Exploring a minibinder's interface with a DUF6894 protein

The target is a DUF6894 domain-containing protein from Alphaproteobacteria, and the sequence shown may be one domain of it. Its binding site spans a helix face and neighboring strands and loops, mixing hydrophobic side chains with several acidic ones.

Target sequence: MPRFFFNVYDTIDALDDEGFCLPDAAAARREALLSARALICEQVKLGTINLSYRIEVLDESGNTVLDLPYSAAVDIVDV

The binder is a 75-residue miniprotein that meets this site with its second and third helices.

Starting sequence: NKEEYEKMKEILEEEKKELSKKYPPAIVHILFQVLLKKLENLYESGASPEEMKKKIGELFQSFSEFLEELKKLNQ

Structure prediction before any mutation:
Amino acid sequence: MPRFFFNVYDTIDALDDEGFCLPDAAAARREALLSARALICEQVKLGTINLSYRIEVLDESGNTVLDLPYSAAVDIVDV
Amino acid sequence: NKEEYEKMKEILEEEKKELSKKYPPAIVHILFQVLLKKLENLYESGASPEEMKKKIGELFQSFSEFLEELKKLNQ
């Protein structure tokens, strides 16, 4: 099972030294998306949303699987 | 101080294991990286044990609430 590394660039930079095994890159992208939404929820509770924060997903070779800004994790509708 | 910081790290690692039994472990892994890094930054900035417990407790509660809501949506 391949290992992916999830680096969170938020108010702090949480670099993933351990990684986590998932079936494929699509699974890793789904988990990053859900995690970004959790972090956006935290921002909402605090009253300020910075959608330029991001989660970076790397494989074991150091290749970028996903560079996910929080703005890409949600749809913002202004009517 | 360092002893209280190390105790809090240990508590968070145990909570991570327990939450991974109830919720998808990959999202728990990612969120706890943020929790542990936040704790480290508070400690290195000279935060008191009371401040560390308060801020980390609030963040932990926020993540726990999100995980529970995510679980409800998958029912």

All structures and outcomes here come from computation, and none has been measured. Each variant carries mutations in the binder and is compared with the parent, the best design so far.

What does Leu31→Tyr do in helix 2? Predicted affinity is lower. Leucine rests against target Ala38 and Leu39, while tyrosine keeps Leu39, loses Ala38 and hydrogen-bonds to target Glu42. The new bond apparently does not repay the disturbed packing.

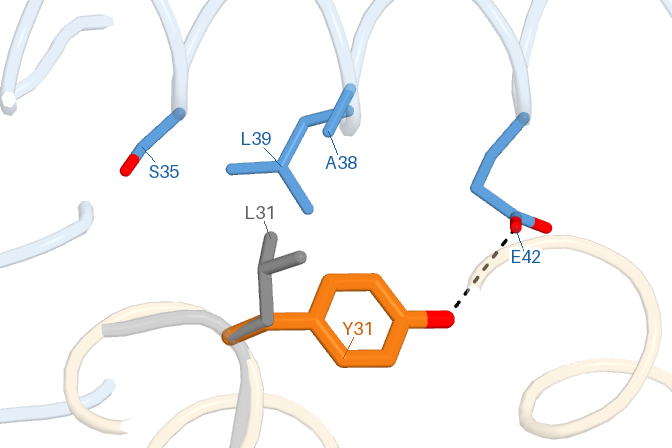
Leu31→Tyr, with the old side chain in gray, the new in orange, and target Ser35, Ala38, Leu39 and Glu42 in blue. Here and below, any dashes link polar atoms that lie close in one sampled model; the text counts only contacts that most of the models share.

How does Ala26→Pro + Leu59→Phe fare? Computed binding goes down. Position 26, early in helix 2, still touches target Phe20, Leu22 and Glu31, and position 59, in helix 3, still touches target Glu42. The contacts neither explain the drop nor single out a mutation.

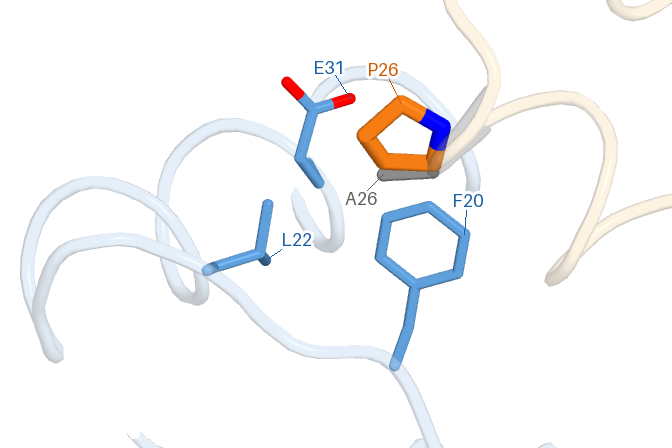
Ala26→Pro beside target Phe20, Leu22 and Glu31.

What about His29→Trp in helix 2? Predicted affinity is much lower. Histidine hydrogen-bonds to target Asp16 and lies against Glu18 and Phe20. Tryptophan reaches target Ala14 but gives up that bond and the Glu18 contact, and binder Gln33 loses its bond to the target backbone. The larger ring probably disrupts this polar arrangement.

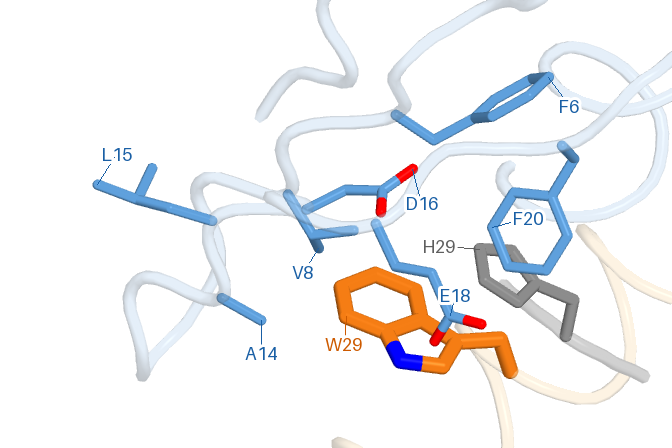
His29→Trp with target residues including Ala14, Asp16, Glu18 and Phe20.

What follows from Ile30→Met + Leu59→Tyr? Computed binding goes down sharply. In helix 2, methionine keeps isoleucine's contacts with target Phe6, Glu31 and Ser35 and adds Ala32, while tyrosine stays against target Glu42. A poorer fit is possible at either position, but the contacts show no clear cause.

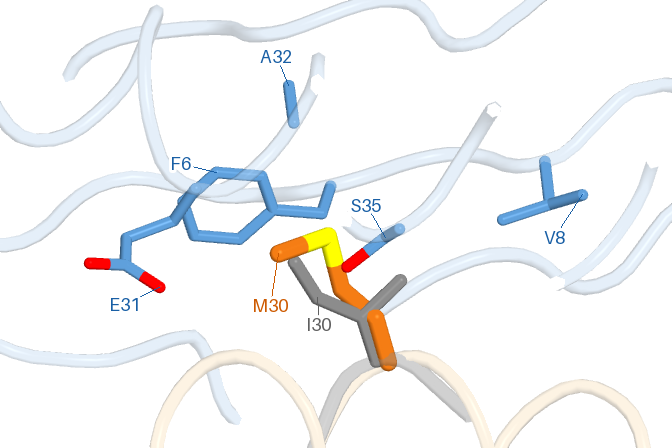
Ile30→Met among target Phe6, Val8, Glu31, Ala32 and Ser35.

How does Gln33→Asn + Asn41→Val, both in helix 2, compare? Predicted affinity is higher, and this variant becomes the parent. The shorter Asn33 hydrogen-bonds to target Asp16 instead of the backbone of target Phe6. Val41 settles against target Ile12, which asparagine only grazed, and binder Lys38 joins it. Either the new bond or the hydrophobic packing could be responsible.

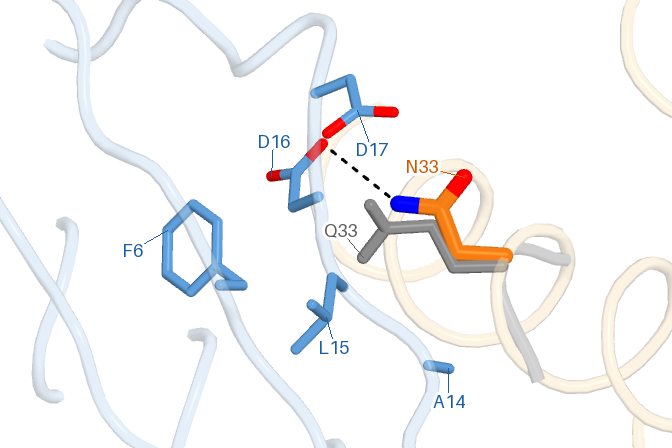
Gln33→Asn near target Phe6, Ala14, Leu15, Asp16 and Asp17.

What happens with Ala26→Tyr? Computed binding goes down a long way. Tyrosine meets the same target residues as alanine, Phe20, Leu22 and Glu31, but binder Leu31 loses touch with target Leu39. The bulky ring may shift how the helix sits.

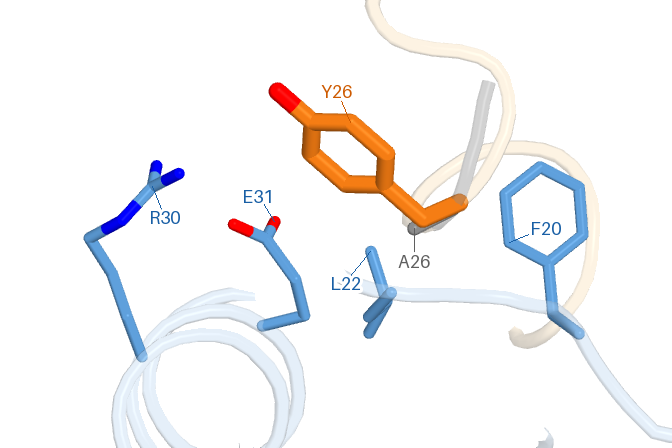
Ala26→Tyr with target Phe20, Leu22, Arg30 and Glu31.

And Ile27→Val + Leu31→Tyr, both in helix 2? Predicted affinity is lower. Valine preserves the contact with target Leu34. Tyrosine again trades target Ala38 for a bond to Glu42, and binder Ser62 loses its own bond to that glutamate. The earlier result for tyrosine alone makes it the likelier cause.

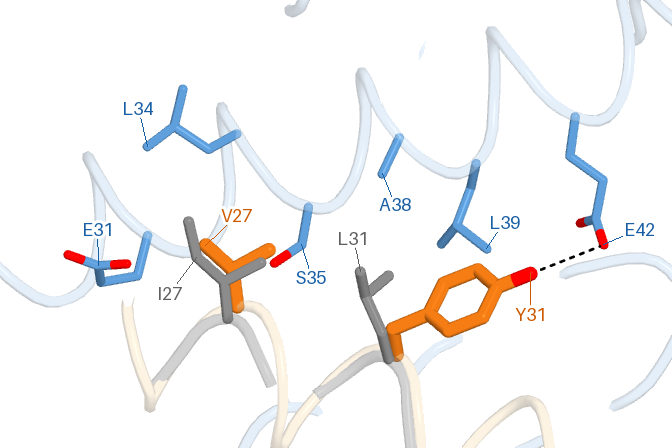
Ile27→Val + Leu31→Tyr facing target residues including Leu34, Ala38, Leu39 and Glu42.

What is the effect of Ala26→Ile + Val34→Phe? Computed binding goes down. Isoleucine adds target Phe6, and phenylalanine, in helix 2, extends beyond target Val8 and Leu39 to Asp10, Ile12 and Ala14. However, binder Leu31 loses target Leu39, and binder Asn33 switches its bond from target Asp16 to the Leu15 backbone. Added bulk seems to displace existing interactions.

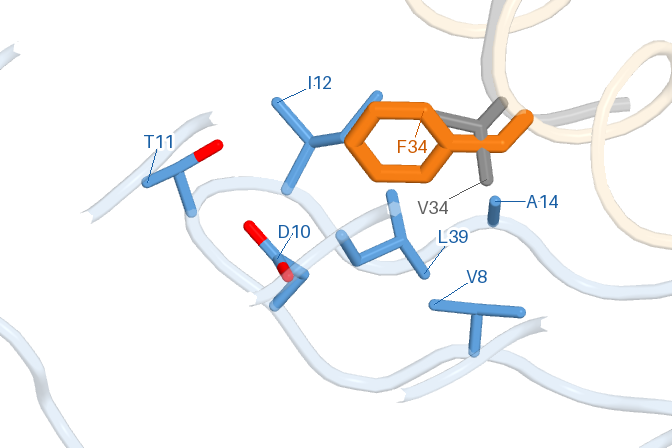
Val34→Phe among target residues including Val8, Ile12, Ala14 and Leu39.

Where does Leu31→Trp + Leu59→Arg lead? Predicted affinity is far lower. Both new side chains engage target Glu42, by a hydrogen bond and a salt bridge respectively. Position 31 no longer rests on target Ala38 and Leu39, and binder Ser62 loses its bonds to target Glu42 and Lys45. Those losses probably outweigh the charge pairing.

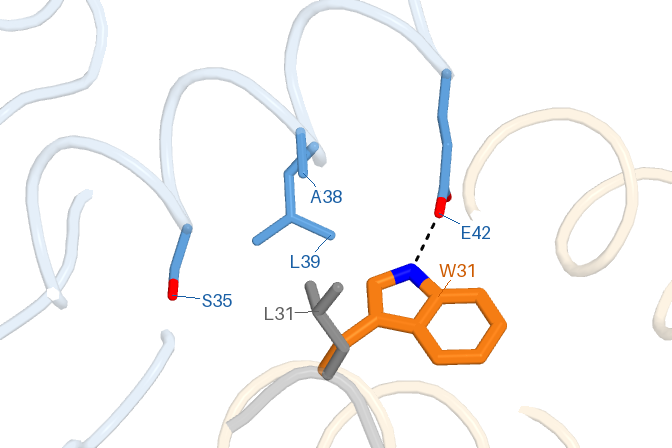
Leu31→Trp beside target Ser35, Ala38, Leu39 and Glu42.

What does Pro24→Asp do in the loop before helix 2? Computed binding goes up, making this the new parent. Proline has no consistent target contact, and aspartate sits near target Glu31, a like charge, so the contacts do not explain the gain. Aspartate often stabilizes the start of a helix and might do so here.

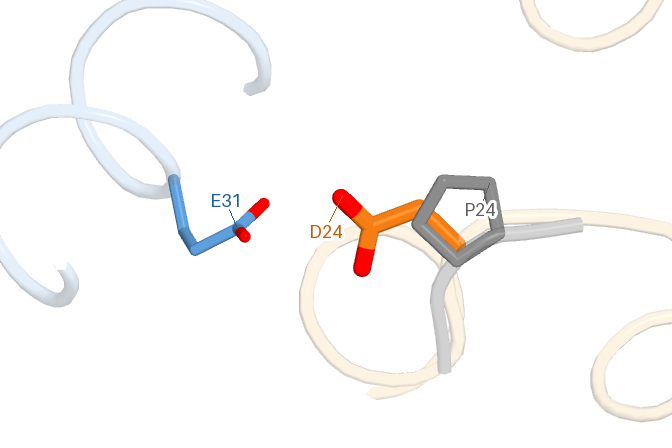
Pro24→Asp near target Glu31.

How does Pro25→Phe fare at the start of helix 2? Predicted affinity is lower. Proline lies against target Phe20, whereas phenylalanine only brushes Phe20 and Glu31. Although binder Ile27 gains contacts, the compact proline ring appears to fit better.

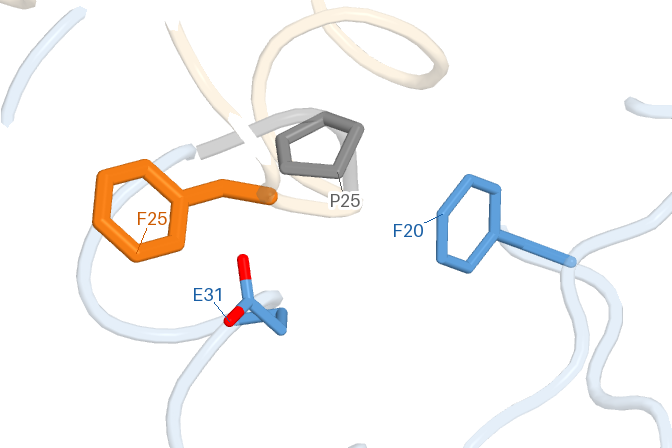
Pro25→Phe with target Phe20 and Glu31.

What comes of Ile30→Arg + Val41→Asn? Computed binding goes down steeply, and the binder cannot be reliably placed on the target. In the parent, Ile30 touches target Phe6, Glu31 and Ser35, and Val41 touches target Ile12. Burying a long, charged side chain at position 30 is plausibly costly, but the two effects cannot be separated.

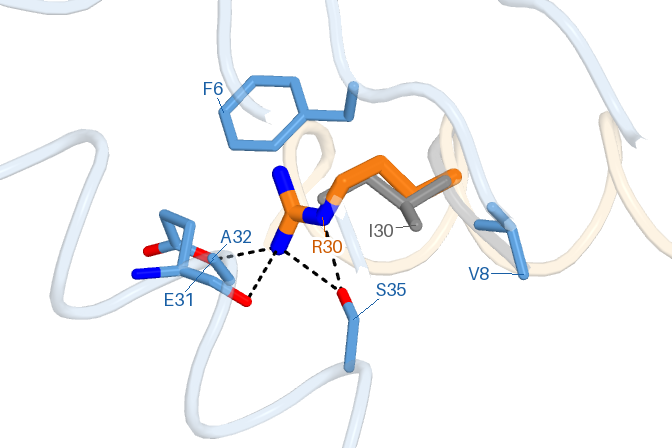
Ile30→Arg with target Phe6, Val8, Glu31, Ala32 and Ser35.

What about Pro25→Leu? Predicted affinity is lower than the parent's. Leucine only skims target Phe20 and Glu31, and new bonds from the binder backbone to Glu31 apparently do not make up for proline's lost packing.

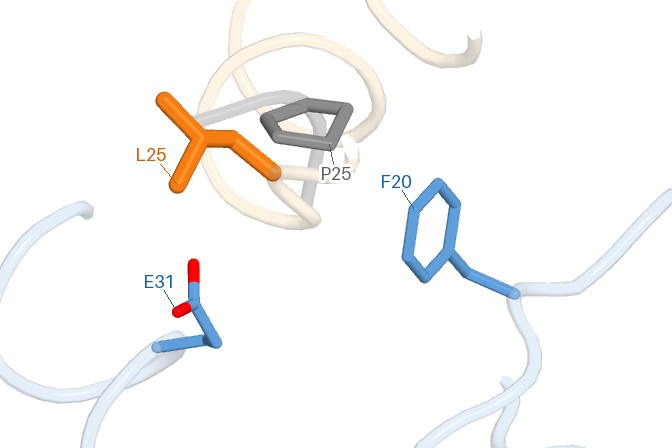
Pro25→Leu beside target Phe20 and Glu31.

How does Lys37→Val + Ser62→Trp compare? Computed binding goes down. Valine keeps lysine's helix 2 contacts with target Ile12 and Ala14. In helix 3, tryptophan lies across target Cys41, Glu42 and Lys45 and bonds to the Ala38 backbone, but forfeits serine's bonds to Glu42 and Lys45. Binder Asn33 also leaves target Asp16, so lost polar pairings may be the cost.

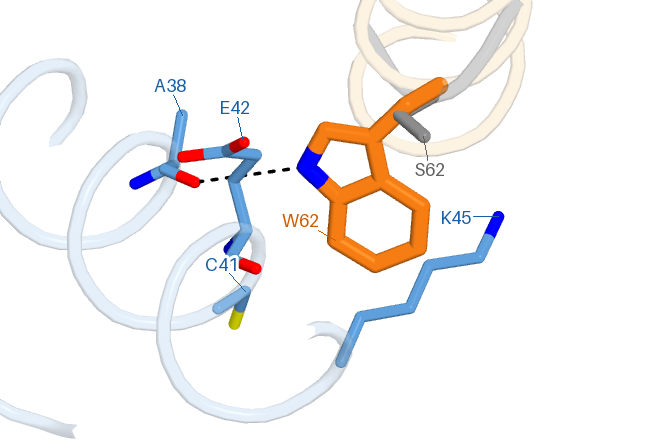
Ser62→Trp against target Ala38, Cys41, Glu42 and Lys45.

What happens with Lys38→Leu in helix 2? Predicted affinity is about the same, and the parent stays. Lysine rests on target Ile12 while leucine hardly reaches it, suggesting that this contact contributes little.

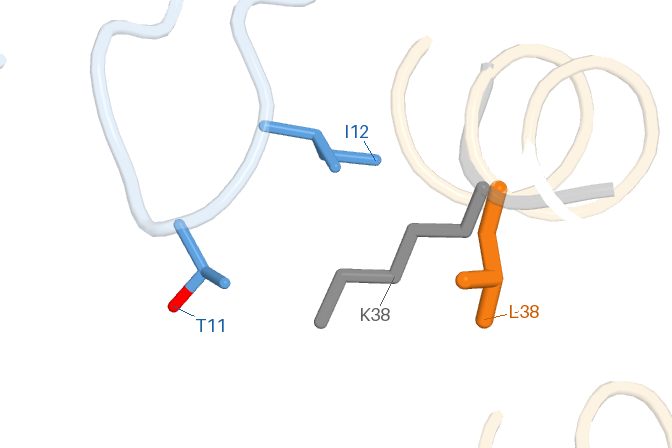
Lys38→Leu near target Thr11 and Ile12.

And Pro25→Tyr + Leu31→Trp? Computed binding goes down greatly. Tyrosine makes only glancing contact with target Phe20, and tryptophan keeps target Leu39 but loses Ser35 and Ala38. Both echo earlier packing losses at these positions, so both may contribute.

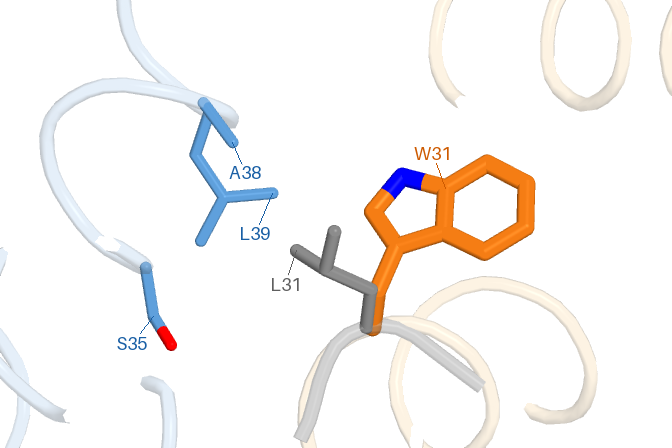
Leu31→Trp with target Ser35, Ala38 and Leu39.

What does Pro25→Thr do? Predicted affinity is lower. Threonine hydrogen-bonds to target Glu31 but leaves Phe20. Aromatic, aliphatic and polar replacements all weaken that contact, which suggests that proline's shape or rigidity matters.

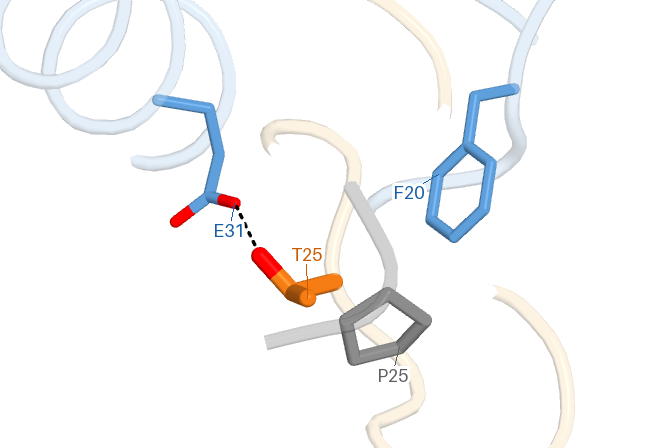
Pro25→Thr near target Phe20 and Glu31.

How does Ile27→Val fare alone? Computed binding is essentially unchanged, and the parent is retained. Both side chains touch target Leu34, so isoleucine's extra carbon seems dispensable. This supports tyrosine as the cause of the drop with Ile27→Val + Leu31→Tyr.

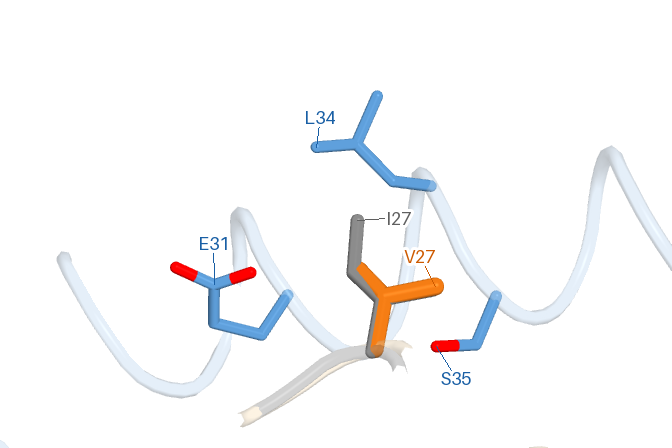
Ile27→Val beside target Glu31, Leu34 and Ser35.

The best design overall carries Pro24→Asp + Gln33→Asn + Asn41→Val. Its predicted affinity is much higher than the starting design's, and its interface is modelled with confidence.

Final sequence: NKEEYEKMKEILEEEKKELSKKYDPAIVHILFNVLLKKLEVLYESGASPEEMKKKIGELFQSFSEFLEELKKLNQ

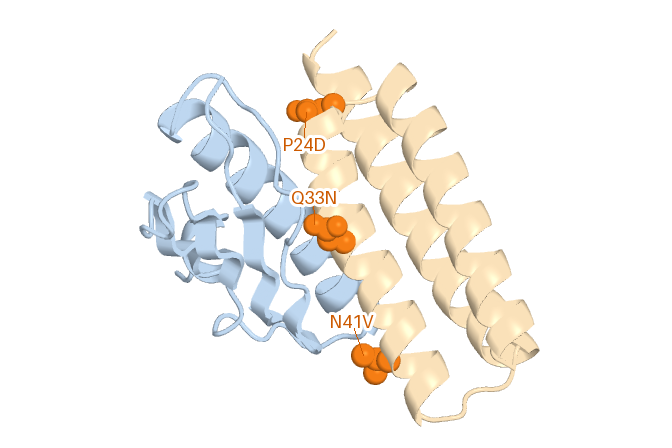
The final complex, with the target in pale blue, the binder in pale orange and the side chains that differ from the start as orange spheres.

What, then, does this target want from a binder? The predictions favor compact, nonpolar side chains along helix 2: Pro25 against target Phe20, a small Ala26 beside target Phe20 and Leu22, Ile30 against target Phe6 and Ser35, Leu31 on target Ala38 and Leu39, and Val34 and Val41 on target Val8 and Ile12 respectively. Binder position 27 accepts isoleucine or valine, and position 38 lysine or leucine.

Around that core, they favor modest-sized hydrogen-bonding residues, with binder His29 and Asn33 meeting target Asp16 and binder Ser62 meeting target Glu42 and Lys45. They also favor Asp24 in the binder's loop and keeping Leu59. The evidence for positions 30, 33, 34, 41, 59 and 62 comes only from paired mutations, and binder Phe63, Phe66 and Leu70 line the target helix but are untested.

The predictions argue against replacing Pro25, putting large aromatic rings at binder positions 26, 29 or 31, and probably putting a charge at 30. Extra contacts, including new bonds to target Glu42, tend not to raise predicted affinity when they displace the packing already there.